# A nanobody against a Rhodobacterales toxin

A tryptophan, its broad indole ring flanked by methionine and phenylalanine, sits on a helix of the target, a toxin from Rhodobacterales (the sequence may be one domain of it). The binder is a nanobody, with three loops called CDR1, CDR2 and CDR3. All structures here are computer models, and every outcome is predicted from them rather than measured.

Target: MKDLRLSDRAQSDMAEIWTYSFETFGAVQAERYIRDIHSVFIALCTGSARWHPADDLRQGYRRARVGSHFVFFVETGDAVEVVRVLHQRMDAGRWV

Starting binder: EVQLVESGGGLVQAGGSLRLSCVASGITSSIYNIAWYRQPPGNERDWVATIIGGNIKYADSVKGRFTVSRDNAKNTLYLQMNSLEPEDTATYYCWDLFSKIWGQGTLVTVSS

Numbering is sequential along each chain, without an antibody scheme. Each step mutates the baseline, the best binder so far. Mutated residues are always the binder's.

Step 1. In CDR2, Thr50 rests on target Trp18, and Ile52 on target Met14, Ala15 and Trp18. What do Thr50→Ile and Ile52→Val do? Prediction: The modelled interaction gets weaker, with no reliable placement of the binder. Position 50 may need its hydroxyl or its small size, but the mutations are not separated.

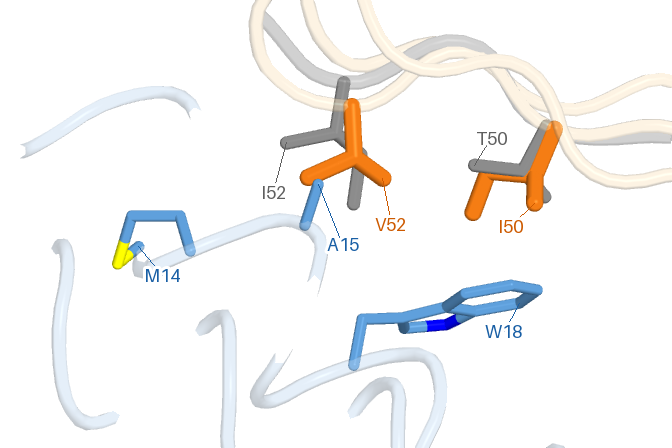
Ile52→Val and Thr50→Ile near target Met14, Ala15 and Trp18, with old side chains gray, new ones orange and target residues blue. The close-ups each come from a single predicted structure, whose polar contacts are dashed; the text counts only contacts that most of the models share.

Step 2. Ile31 in CDR1 touches target Leu6 and Gln11, while Phe98 in CDR3 lies against target Ile34 and His38. How do Ile31→Val and Phe98→Lys fare? Prediction: The pair is computed to be unfavorable, and the binding geometry becomes uncertain. Lysine plausibly makes a poor substitute for a ring covering isoleucine.

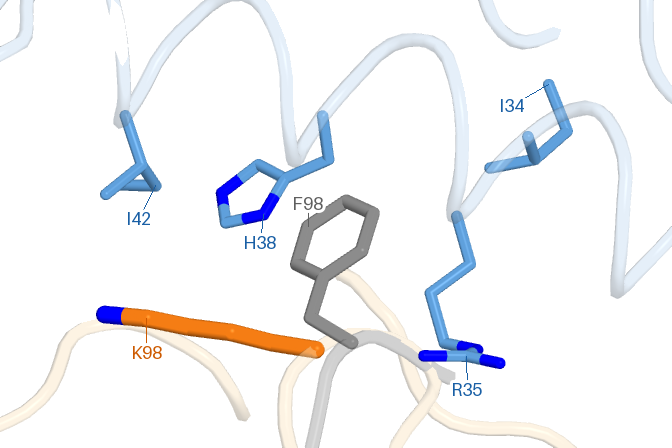
Phe98→Lys beside target Ile34, Arg35 and His38.

Step 3. Lys100 in CDR3 leans on target Arg35, which is also positive. What follows from Lys100→His, plus Ile31→Tyr beside target Leu6 and Gln11? Prediction: Both are predicted to be tolerated, and the baseline stays. Tyr31 keeps the same partners, and His100 hydrogen-bonds to Arg35. Easing the charge pairing brings no evident gain here.

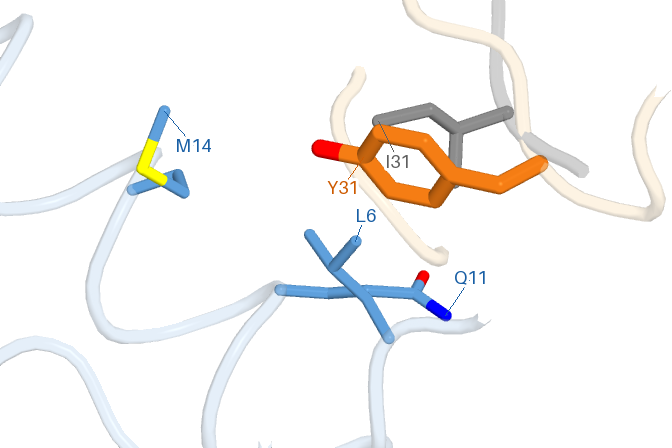
Ile31→Tyr beside target Leu6, Gln11 and Met14.

Step 4. Thr50 meets target Trp18, and Lys57 in CDR2 meets target Thr19. What if Thr50→Val and Lys57→Leu make both nonpolar? Prediction: This is expected to reduce affinity, and no dependable complex emerges. Valine is about threonine's size, so a lost polar group at either position may matter.

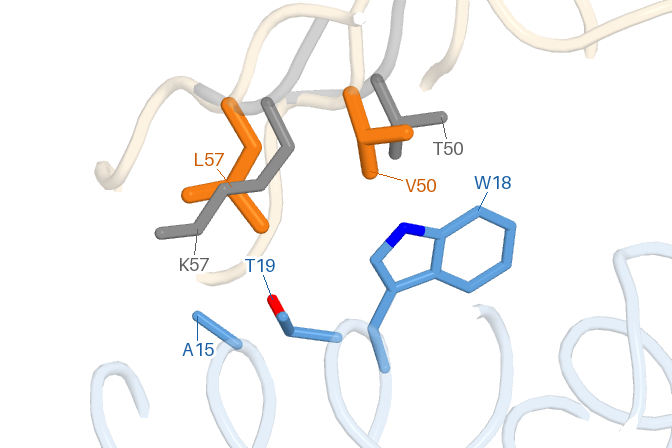
Lys57→Leu and Thr50→Val near target Ala15, Trp18 and Thr19.

Step 5. In CDR2, Thr50 touches target Trp18, Gly54 has no steady partner, and Asn55 touches target Ala15. What comes of Thr50→Glu, Gly54→Lys and Asn55→Val? Prediction: The trio is predicted to be damaging, leaving the binder's position unresolved. Burying a negative charge against the indole could be costly.

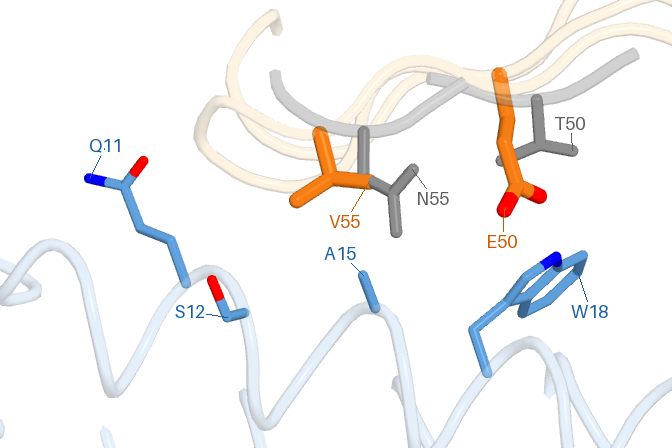
Asn55→Val and Thr50→Glu near target Gln11, Ala15 and Trp18.

Step 6. Ser30 in CDR1 grazes target Leu4 and Leu6, Ile52 covers target Met14, Ala15 and Trp18, and Phe98 covers target Ile34 and His38. How do Ser30→Trp, Ile52→Arg and Phe98→Lys compare? Prediction: The modelled interaction weakens, with no trustworthy arrangement. Two hydrophobic contacts become charged, which probably suits this largely nonpolar patch badly.

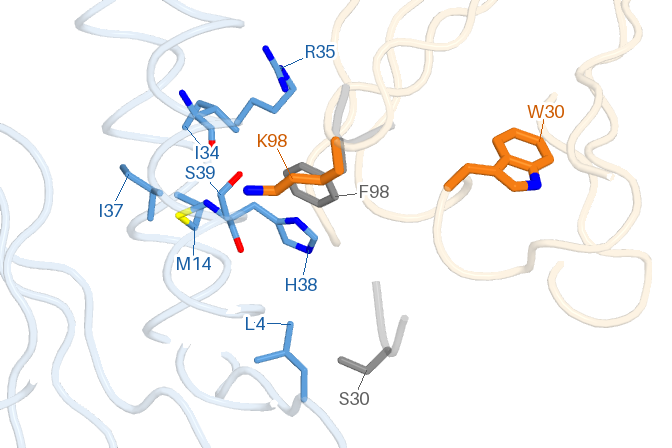
Phe98→Lys and Ser30→Trp with target Leu4, Ile34 and His38.

Step 7. Gly54 lacks a steady contact, and Asn55 rests on target Ala15. What is the effect of Gly54→Lys and Asn55→Arg? Prediction: The change is computed to be about neutral, so the baseline stands. Lys54 brushes Ala15, while Arg55 lies on Ala15 and Trp18 and forms a salt bridge with target Glu16. Ordering a flexible side chain may offset what the bridge offers.

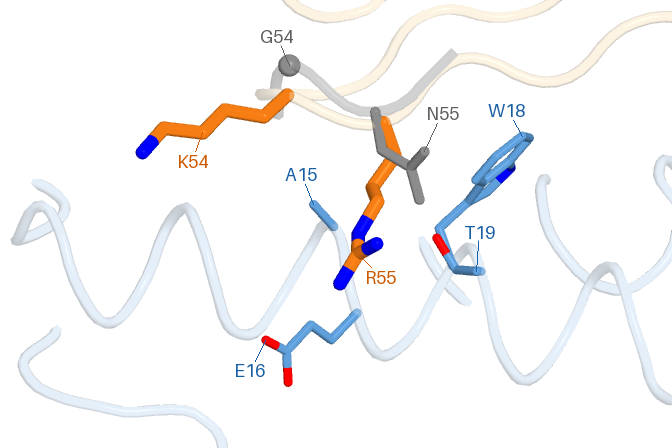
Asn55→Arg and Gly54→Lys near target Ala15, Glu16 and Trp18.

Step 8. Phe98 contacts target Ile34 and His38, and Lys100 contacts target Arg35. What do Phe98→Tyr and Lys100→Arg bring? Prediction: Expected affinity hardly changes, and neither is kept. The binder shifts, yet both positions retain their partners, probably because the ring and the long positive side chain are preserved.

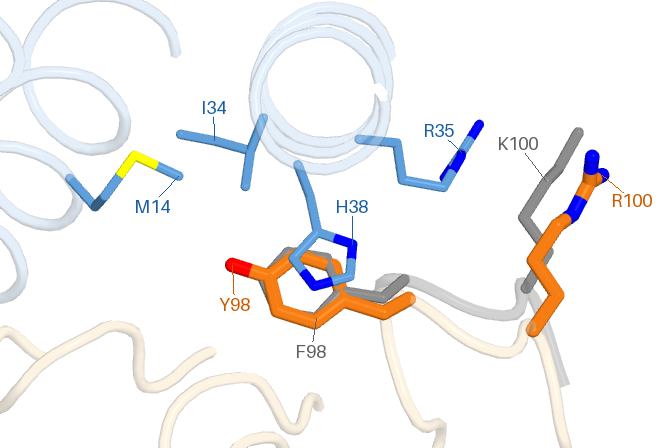
Phe98→Tyr and Lys100→Arg near target Ile34, Arg35 and His38.

Step 9. Gly53 in CDR2 skims target Gln11, Lys57 touches target Thr19, and Phe98 sits on target Ile34 and His38. How do Gly53→Gln, Lys57→Val and Phe98→Asn turn out? Prediction: They are computed to be unfavorable, and the model cannot place the binder with confidence. Losing the ring is one possible cause, and crowding at 53 another.

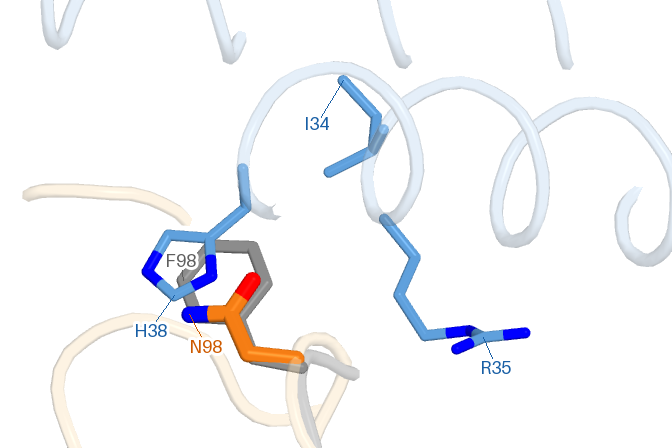
Phe98→Asn beside target Ile34, Arg35 and His38.

Step 10. What happens with Gly53→Val, at the edge of target Gln11, and Phe98→Tyr, over target Ile34 and His38? Prediction: The modelled interaction gets weaker and its geometry unclear. Tyr98 was tolerated in step 8, so suspicion falls on Val53.

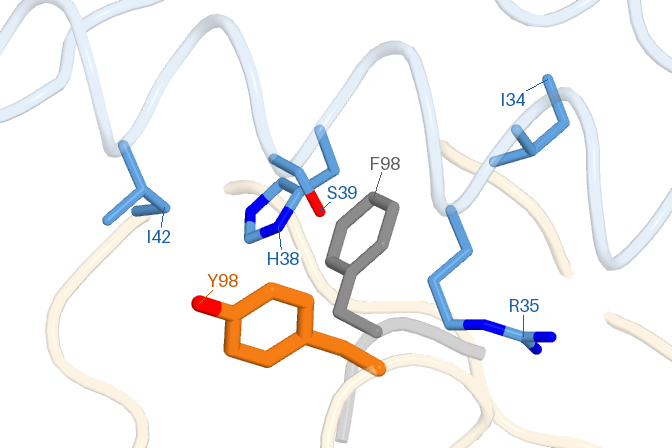
Phe98→Tyr beside target Ile34, Arg35 and His38.

Step 11. Gly53 lightly meets target Gln11, and Leu97 in CDR3 presses on target Glu31. What results from Gly53→Ala and Leu97→Tyr? Prediction: The pair is expected to reduce affinity, with no well-defined complex. Even a methyl group may be too much at 53, or tyrosine too bulky at 97.

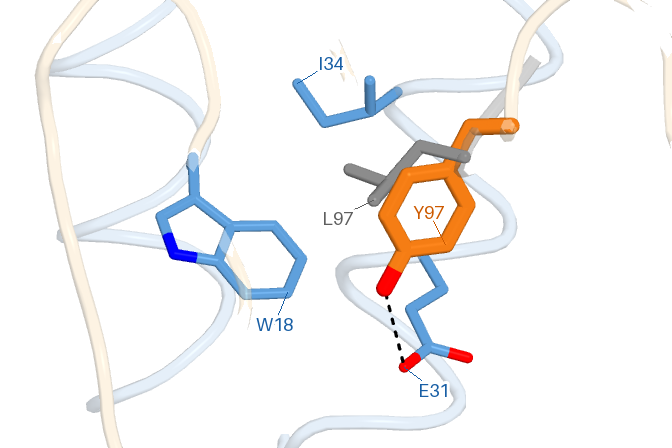
Leu97→Tyr beside target Trp18, Glu31 and Ile34.

Step 12. Ile52 lies on target Met14, Ala15 and Trp18, and Gly53 is near target Gln11. Where do Ile52→Thr and Gly53→Leu lead? Prediction: They are predicted to be damaging, and the binder's placement is uncertain. Every Gly53 replacement has lost ground, suggesting tight space or a backbone shape that needs glycine, though none was made alone.

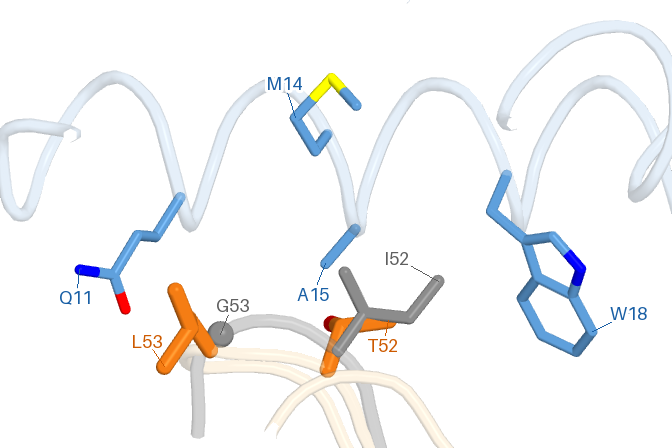
Ile52→Thr and Gly53→Leu near target Gln11, Met14, Ala15 and Trp18.

Step 13. What do Ile52→Val, over target Met14, Ala15 and Trp18, and Lys100→Asn, against target Arg35, do together? Prediction: The modelled interaction gets stronger, and both enter the baseline. The binder shifts, with Val52 on Ala15 and Trp18 and Asn100 on target His38. Binder Trp47 gains target Ala27, binder Trp95 gains Ile34, and Phe98 trades His38 for Gln11. The smaller valine may allow better seating, though its share is not isolated. Its success here points to Ile50 as the trouble in step 1.

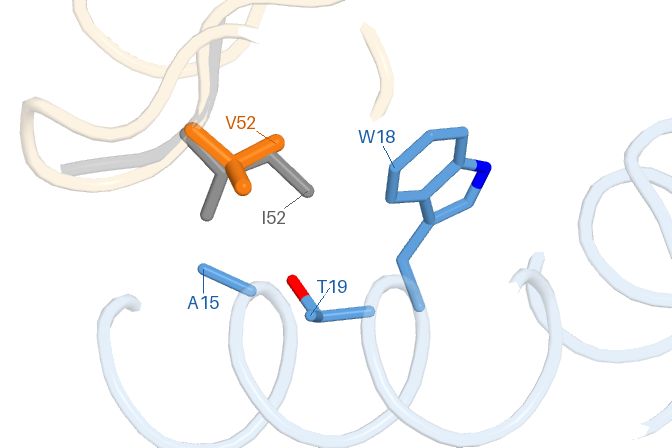
Ile52→Val beside target Ala15, Trp18 and Thr19.

Step 14. Leu97 now touches target Trp18, while Asn33 in CDR1 and Ser99 in CDR3 graze target Ala15 and His38, respectively. How do Asn33→Ala, Leu97→Ile and Ser99→Asn fare? Prediction: They are expected to enhance affinity greatly, and all are kept. The binder moves again. Ile97 lies on target Glu31 and Ile34, while Ala33 and Asn99 have no steady partner. Val52 gains Ile34, and Asn55 reaches Trp18 and hydrogen-bonds to the Ala15 backbone. The Trp95–Ile34, Phe98–Gln11 and Asn100–His38 contacts go. A better overall fit seems likely, but no single mutation can claim it.

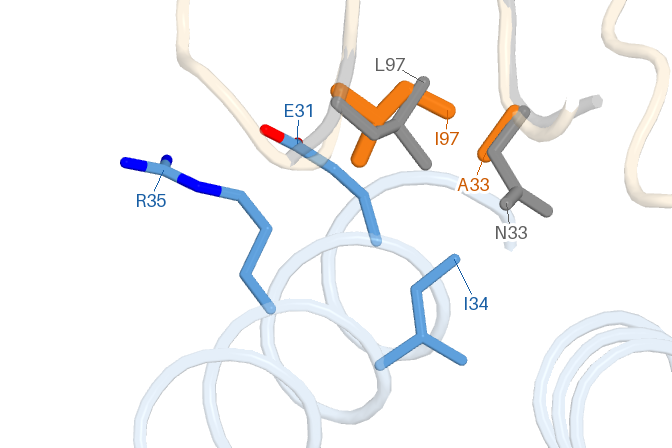
Leu97→Ile and Asn33→Ala near target Glu31, Ile34 and Arg35.

Step 15. Tyr32 in CDR1 rests on target Gln11 and hydrogen-bonds to its backbone, and Asn100 now touches target Arg35. What follows from Tyr32→Phe and Asn100→Lys? Prediction: The pair is computed to be favorable and joins the baseline. Phe32 loses the hydrogen bond but covers both Gln11 and target Met14. Trp95 gains a hydrogen bond to Glu31, and Val52 leaves Ala15. Lys100 again sits by Arg35, so added nonpolar packing may outweigh any repulsion.

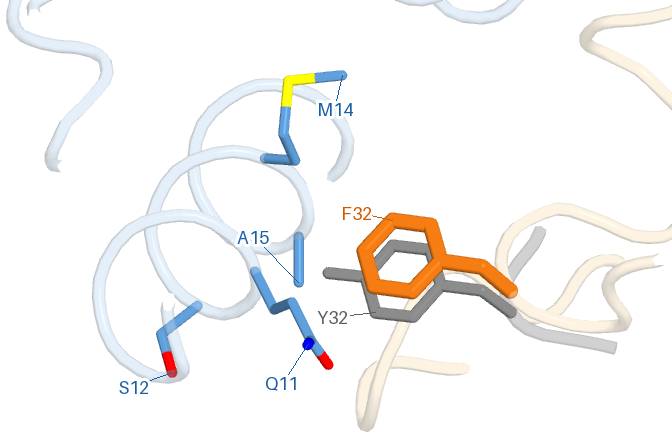
Tyr32→Phe beside target Gln11, Ser12 and Met14.

Step 16. Val52 contacts target Trp18 and Ile34, and Gly54 brushes target Ala15. What do Val52→Ile and Gly54→Leu do? Prediction: The modelled interaction gets weaker, and neither is kept. Both positions retain their partners, but Ile97 loses Ile34. The larger side chains may disturb the neighboring packing.

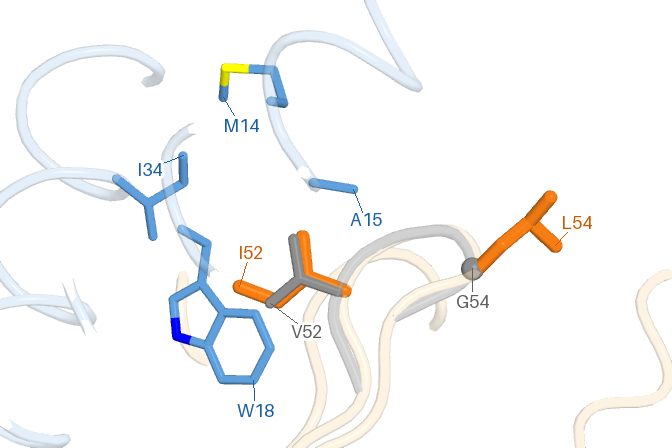
Val52→Ile and Gly54→Leu near target Ala15, Trp18 and Ile34.

The best design comes from step 15 and carries Tyr32→Phe, Asn33→Ala, Ile52→Val, Leu97→Ile and Ser99→Asn. It is predicted to bind far better than the start, with a confidently modelled interface.

Final binder: EVQLVESGGGLVQAGGSLRLSCVASGITSSIFAIAWYRQPPGNERDWVATIVGGNIKYADSVKGRFTVSRDNAKNTLYLQMNSLEPEDTATYYCWDIFNKIWGQGTLVTVSS

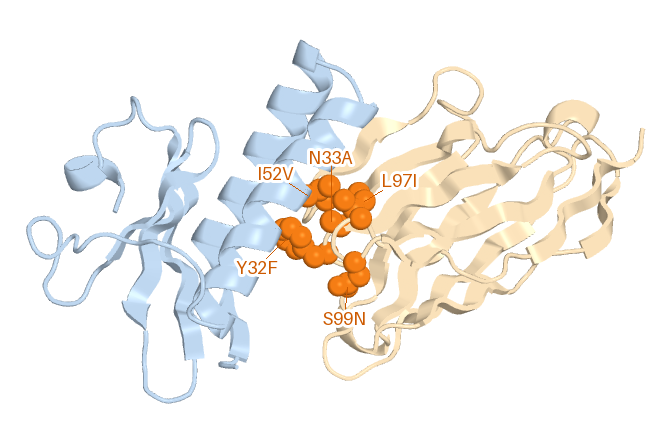
The final complex, with the target pale blue, the binder pale orange and side chains that differ from the start as orange spheres.

The predictions favor compact, largely nonpolar cover for the target's helical face. Binder Thr50 and Val52 sit on target Trp18, and Val52 and Ile97 on target Ile34. Aromatic rings complete the patch: binder Phe32 on Gln11 and Met14, Phe98 on Met14, Ile34 and His38, and framework Trp47 on Phe22.

Polar contacts surround this core. Binder Asn55 hydrogen-bonds to target Thr19 and the Ala15 backbone, Trp95 to Glu31, and the Ile97 backbone to Arg35. Binder Lys57 lies along Trp18 and Phe22 and forms a salt bridge with Glu23. Position 100 accepts several polar or positive side chains.

The predictions argue against replacing Thr50 or Gly53, making 52 polar or charged, shortening Lys57 to a nonpolar residue, or removing the ring at 98. Each of these cautions is an inference from mutations made in combination.